# Mutational analysis of a minibinder against an HPr kinase/phosphorylase domain protein

The target is an HPr kinase/phosphorylase C-terminal domain-containing protein from Eubacteriales; the sequence shown may be a single domain of it. The binding site combines helical surfaces with a glycine-rich loop.

Target sequence: MSFEKSEFYYKVYGLNVKSEIKIDEFVPTENSNYENAVSIKYSIMSEDIKESIKNNKKANFFKEEVWFYIDNVATYRVTNGNLIEFEPCENADPYLLRVFLMCSCLGFIMIQRDIVAIHGGTIVIDNKAIILTGNRGAGKSTLTTGLRLKGYPFISDDVAAIEIKDNIPMVKHGFPYQKLCSSAMDKLGYDKEKYFSFMSDTEIKYLVNAHDDFIYEDTRLFALCELSIGDVEEVQIEEIKGSEKLNKLIANRYRVEFVQAMGGISPIAFKTLLQIAKNIKFYKIIRPNGQFTVDKQIELLEEKIKILQSIN

Starting binder: MSADEQIMKLHEKSEKEKNELYKILMEYLKNDGSSDEDIEKVIKKYQEIDKNFYKKVDEVLEKE

Here is the predicted structure of the unmutated complex.
Amino acid sequence: MSFEKSEFYYKVYGLNVKSEIKIDEFVPTENSNYENAVSIKYSIMSEDIKESIKNNKKANFFKEEVWFYIDNVATYRVTNGNLIEFEPCENADPYLLRVFLMCSCLGFIMIQRDIVAIHGGTIVIDNKAIILTGNRGAGKSTLTTGLRLKGYPFISDDVAAIEIKDNIPMVKHGFPYQKLCSSAMDKLGYDKEKYFSFMSDTEIKYLVNAHDDFIYEDTRLFALCELSIGDVEEVQIEEIKGSEKLNKLIANRYRVEFVQAMGGISPIAFKTLLQIAKNIKFYKIIRPNGQFTVDKQIELLEEKIKILQSIN
Amino acid sequence: MSADEQIMKLHEKSEKEKNELYKILMEYLKNDGSSDEDIEKVIKKYQEIDKNFYKKVDEVLEKE
């Protein structure tokens, strides 16, 4: 007879999380007022969901209910902005099991709560949060880590959750880990054999501890910087203005590909996006293909941040 | 009406139209009788709503 209660408490992205499964990567917290908590619970999925999976329908998306099945890992169900249920497969890999809780499931929670989160890493320069975004392979985690190793405070690697406080967009802390590909580990001087590795899609990635540089305080969002590869001789930086800032913010929203299936951008979320667009600078860094240019990217970004501060 | 209020109203109208097109698209993808041309027409309408939205937002911002 198993009777033991397993309850773990975390703070991440401005959310209070109560979980029946331990999530090693998250920042632990004390049990406190959890009326508005996100609950993560083991559950057995309904017969309707199980039948859908048998008929090769592996996901369903509504504003207040999302479920999805990951082969050999689990079925997840995310409801009402406050509940994440999961039913593990037999012999599910423990790391893969919690990765989908930490990423996809919390992403759906944030959409259900009308919370705006940007897909990118966040670093602080002169008390200004900078979100580094871009497509897979553009080098955003490498640049984030390069800045972190240069001594800038670290807020998050993959998700920048934003809360408007007194008309100012503030970035909420994530958790103190980064996921780096093999080439980034080598170029940044990490000994790969010392780090937990895992298969992500078709490549090996490494879980890097960033506790020493991690900060917990809300920080004013000053800018987004979208990193891209282009046909250029050297690294360039340019500013995006006008409605294109709003367009790019929406395009870089975390889990944006599911937003329309979940009812589209709500008035609350859109008001937040508009306030972010009005209160930030939006830069685009274009780097040449096939060169390691992180130091130059850092130099250009630092120049923009310090110049705008002195004009102030 | 403020620029922010104008943009909020533009968004509400755009999202209403996009949600209606999304329902049509999902019906087409569910039904075997839908043609690739019908699906492509809905996608093009969806893209045009977005294009017109950002054009109108720019017009509001230019009057500021």

Every structure and binding outcome here is computed from a model rather than measured.

The binder has 64 residues, so all higher residue numbers belong to the target. Binder helix 1 runs from target K278, past the hydrophobic L274 and F270, to loop residue I265 and on to Q260. Helix 2 lies mainly against target G242, S243, L246 and N247. Each variant is made from and compared with the reference, the best design up to that point.

## D4E and I7V

Binder D4 forms a salt bridge with target K278 and rests against L274, while I7 contacts F270 and L274. Applied to the reference, D4E with I7V is predicted to disfavor binding and is not kept.

E4 only grazes K271 and L274. V7 retains its partners, but binder L61 loses G242. The missing salt bridge is a plausible cause, suggesting that charge must be well placed as well as conserved.

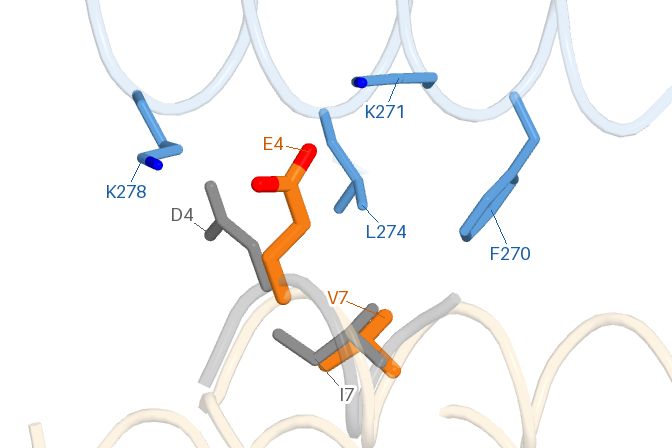
Binder mutations I7V and D4E, with old side chains gray and new ones orange, beside target F270, K271, L274 and K278 in blue. The close-ups each come from a single predicted structure, whose polar contacts are dashed; the text goes by what most predictions agree on, which may be fewer bonds.

## N19Q and Q47I

Binder N19 hydrogen-bonds to target Q260 and the G263 backbone; Q47 has no stable target contact. The N19Q/Q47I variant looks like a better binder in the model and becomes the reference.

Q19 bonds to Q260 and its backbone and lies against G263, while binder E15 gains packing with G264 and I265. The longer amide may reach this polar patch more comfortably. I47 stays off the interface, though an indirect contribution is possible.

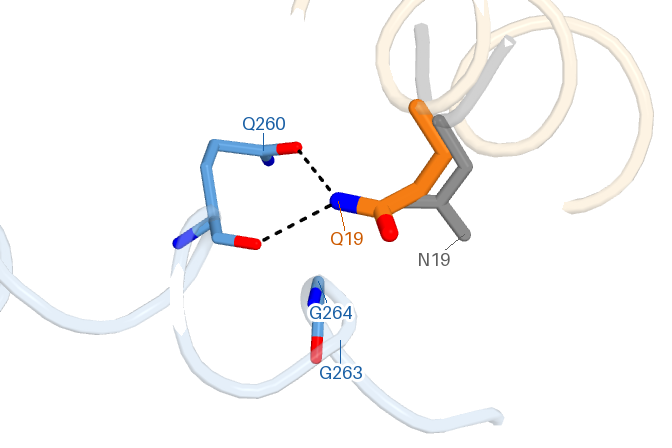
Binder N19Q beside target Q260, G263 and G264.

## D32E and I49V

Neither D32, in the binder's loop, nor I49, in helix 2, steadily touches the target. D32E with I49V seems to enhance predicted affinity, and both mutations are carried forward.

The new residues also lack stable target contacts, so the interface does not explain the gain.

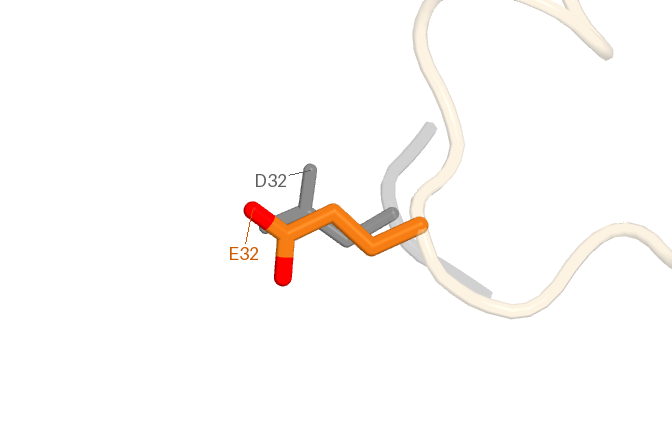
Binder D32E, with no target residue near enough to draw.

## D4N, I7V and D58S

Binder D4 pairs with target K278, I7 covers F270 and L274, and D58 hydrogen-bonds to the side chain and backbone of S243. Together, D4N, I7V and D58S are predicted to strongly disfavor binding, and the reference stands.

N4 replaces the salt bridge with a hydrogen bond, V7 keeps its contacts, and the short S58 scarcely reaches S243. Binder Y54 loses its backbone bond to S243, E15 loses G264, and F53 loses a contact with L246. Weaker polar anchoring on both helices may account for the decline.

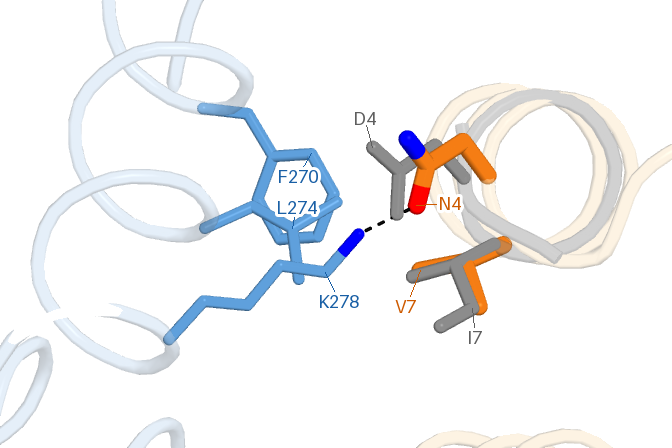
Binder D4N and I7V beside target F270, L274 and K278.

## H11S, E15T and K18R

Binder H11 and E15 hydrogen-bond to the target I265 backbone. H11 also contacts F270, E15 engages Q260 and G264, and K18 brushes Q260. The modelled H11S/E15T/K18R variant looks like a much worse binder and is discarded.

S11 keeps only F270, T15 hardly meets I265, and R18 remains peripheral. Binder Q19 shifts its backbone partner from Q260 to G264, and D4 loses L274. The shorter side chains at 11 and 15 probably cannot secure the loop.

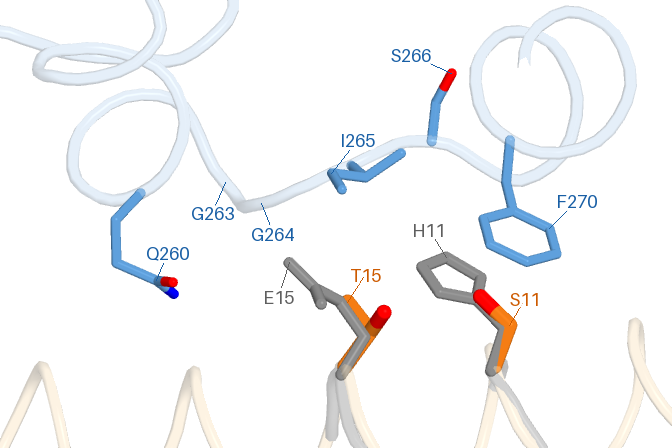
Binder E15T and H11S near target Q260, G264, I265 and F270.

## H11E and E15Q

Binder H11 and E15 both pack against target I265 and bond to its backbone. H11E with E15Q seems to diminish predicted affinity sharply, leaving the reference unchanged.

E11 still meets F270, and Q15 retains Q260 and G264, but neither holds I265. Backbone groups need complementary donors and acceptors, so sufficient length alone appears not to satisfy this loop.

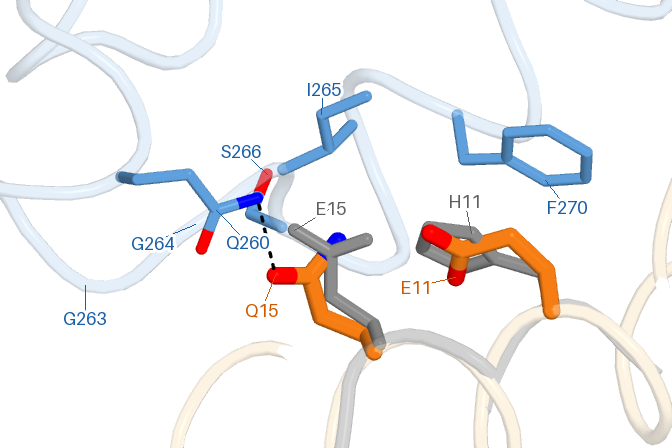
Binder E15Q and H11E near target Q260, G264, I265 and F270.

## D4N and E15R

Binder D4 supplies the salt bridge to target K278, and E15 spans Q260, G264 and I265. Applied to the reference, D4N with E15R is expected to strongly disfavor binding and is dropped.

N4 preserves packing and hydrogen-bonds to K278, but has no charge. R15 only skims G263 and I265, and binder Q19 loses its bond to the Q260 backbone. Arginine cannot accept hydrogen bonds as glutamate does, which may compound the lost ion pair.

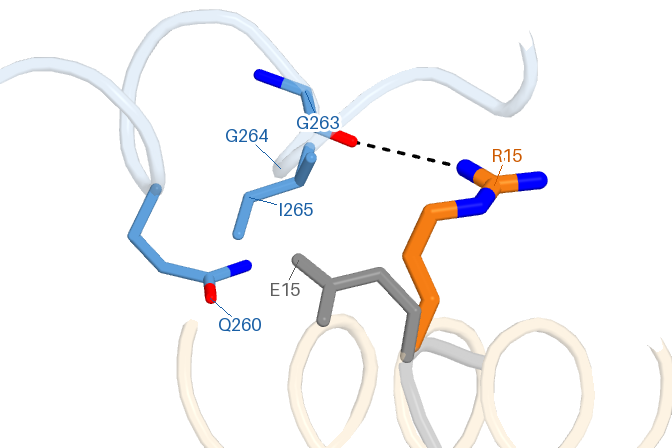
Binder E15R beside target Q260, G263, G264 and I265.

## E15M, Y54L and D58T

Binder E15 holds the target loop, Y54 lies across S243, L246 and N247, and D58 bonds to S243. The E15M/Y54L/D58T variant looks like a far worse binder in the prediction and is not retained.

No reliable binding pose emerges, so new contacts cannot be assigned. Removing carboxylates and a broad aromatic ring may loosen both helices from the target.

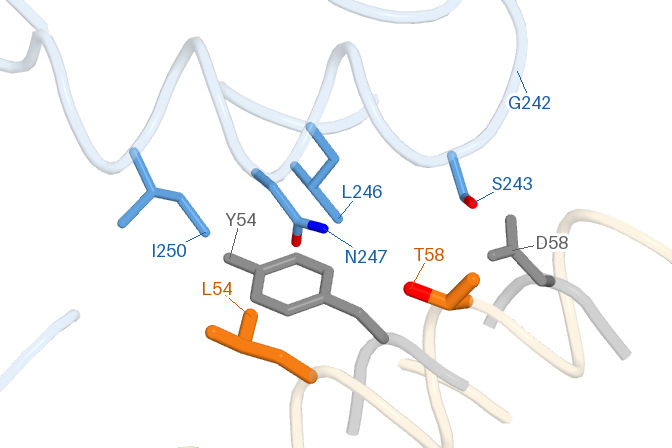
Binder Y54L and D58T near target S243, L246 and N247.

## F53Y, Y54W and L61Q

Along binder helix 2, F53 contacts target L246 and F270, Y54 covers S243, L246 and N247, and L61 meets G242. Combining F53Y, Y54W and L61Q seems to greatly diminish computed affinity, and the reference stays.

The binder adopts a different pose in which none of the new residues steadily touches the target. Added bulk and polarity may be incompatible with the original close fit.

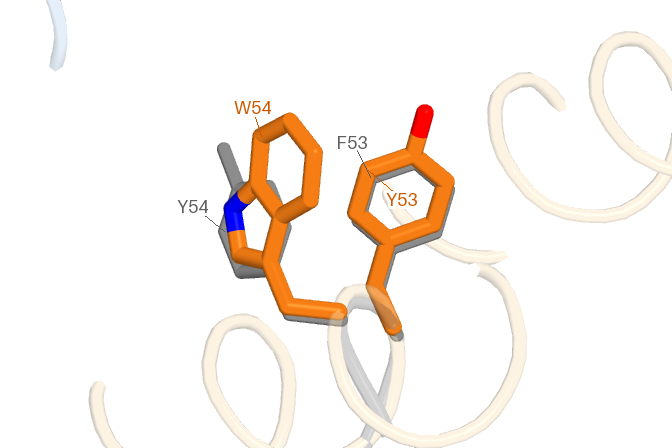
Binder Y54W and F53Y, with the old binder overlaid on the new pose and no target residue near enough to draw.

## I7K and F53V

Binder I7 and F53 converge on target F270, also contacting L274 and L246, respectively. I7K with F53V is predicted to strongly disfavor binding and is set aside.

The binder cannot be placed with confidence. Introducing a charge and removing an aromatic ring plausibly disrupt the same hydrophobic cluster, although their effects cannot be separated.

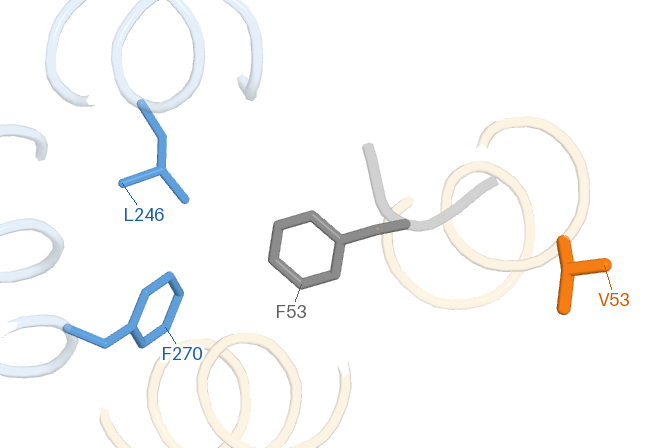
Binder F53V, overlaid on the earlier design's pose, beside target L246 and F270.

## E12I and Y46W

Binder E12 has no lasting target contact, whereas Y46 touches and hydrogen-bonds to target Q260. In the model, the E12I/Y46W variant looks like neither a better nor a worse binder than the reference, which is retained.

I12 stays off the interface, and W46 keeps the packing without the hydrogen bond. That bond may be dispensable because binder E15 and Q19 also engage Q260.

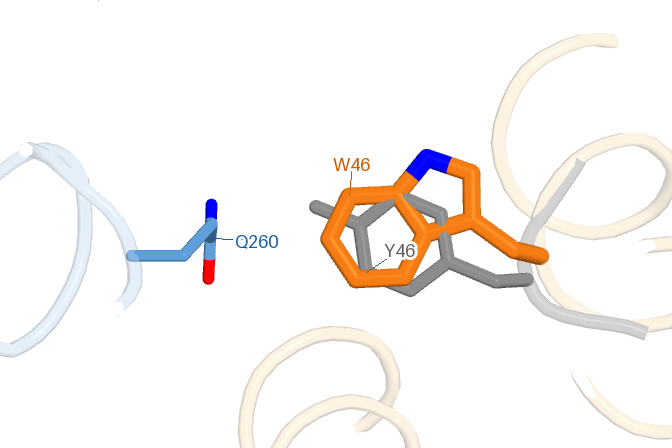
Binder Y46W beside target Q260.

## K18Q, D36K and D50E

Binder K18 lightly touches target Q260; D36 and D50, in helix 2, have no stable target partners. K18Q, D36K and D50E together seem to enhance predicted affinity, and this variant becomes the reference.

Q18 remains marginal, and K36 and E50 stay off the interface. Binder D58 gains packing against S243, which may reflect subtly better seating, but the contacts do not identify the mutation responsible.

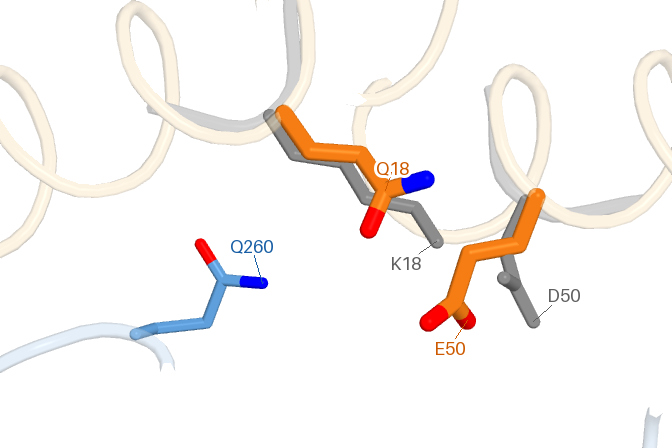
Binder K18Q and D50E, shown with target Q260.

## Y22S and L61I

Binder Y22 rests on target Q260 and A261, and L61 on G242. Applied to the reference, Y22S with L61I is predicted to disfavor binding heavily and is rejected.

S22 makes only glancing contact with Q260, as does I61 with G242 and S243. Losing the ring and moving the aliphatic branch probably weaken packing at opposite ends of the interface.

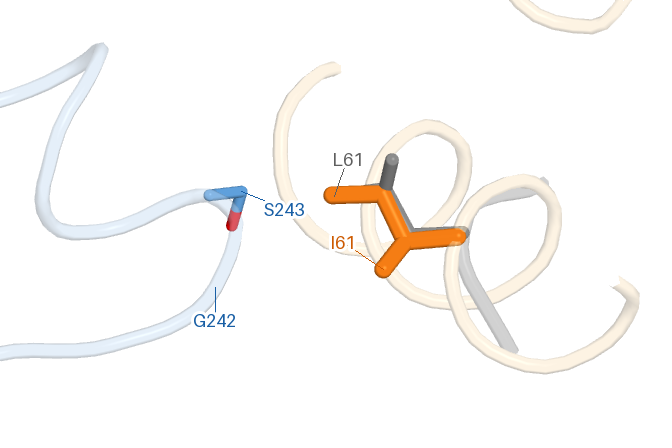
Binder L61I beside target G242 and S243.

## M8Y, Y54L and D58T

Binder M8 fits among target P267, F270 and K271, while Y54 and D58 grip S243. The M8Y/Y54L/D58T variant looks like a much worse binder in the model and is not adopted.

Its pose is too uncertain to interpret. Both variants containing Y54L and D58T behave this way, which suggests that the S243 patch matters, although each carries another interface mutation.

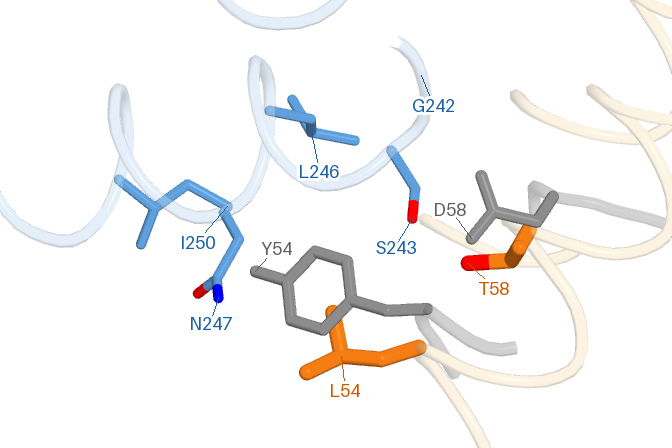
Binder Y54L and D58T, overlaid on the earlier design's pose, near target S243, L246 and N247.

## M8I, E15D and F53L

Binder M8 contacts target P267, F270 and K271, E15 links Q260 to the loop, and F53 bridges L246 and F270. M8I, E15D and F53L seem to diminish predicted affinity greatly, so the reference stands.

I8 loses P267, D15 keeps only the bond to the I265 backbone, and L53 has no stable target contact. Each mutation preserves charge or hydrophobicity but shortens reach, a likely reason for the loss.

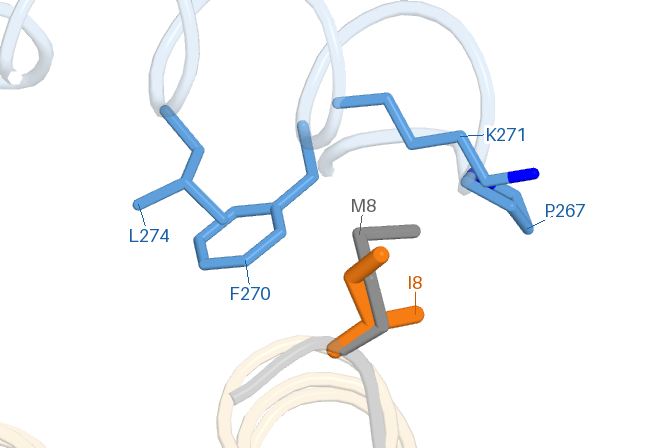
Binder M8I beside target P267, F270, K271 and L274.

## Final design and target preferences

The best design carries K18Q, N19Q, D32E, D36K, Q47I, I49V and D50E. It is predicted to bind far better than the starting design, with a confidently modelled interface.

Final binder: MSADEQIMKLHEKSEKEQQELYKILMEYLKNEGSSKEDIEKVIKKYIEVEKNFYKKVDEVLEKE

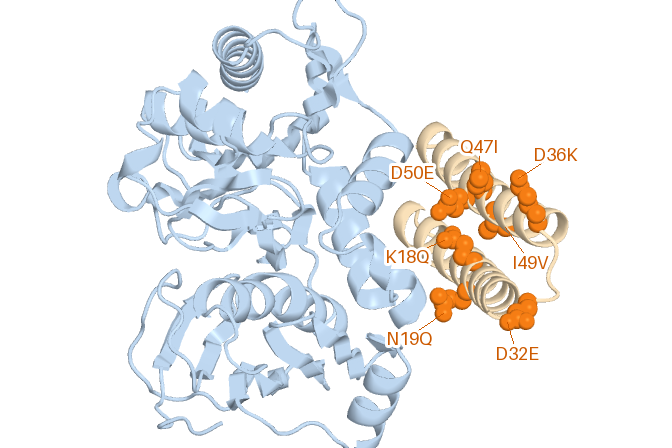
The final complex, with the target pale blue, the binder pale orange and side chains that differ from the start as orange spheres.

Because every variant combines mutations, preferences at single positions are inferences. The predictions favor a hydrophobic center of binder I7, M8 and F53 around target F270, with aromatic Y22 and Y54 and aliphatic L61 packing nearby surfaces. They also favor well-placed polar groups: D4 against target K278, H11 and E15 on the I265 backbone, Q19 at Q260, and D58 at S243.

Binder position 46 appears to tolerate another aromatic ring, and most retained mutations lie at or beyond the interface edge. The predictions argue against shortening the central side chains, placing charge in the hydrophobic cluster, enlarging the rings at 53 and 54, or removing the carboxylates at 4, 15 and 58.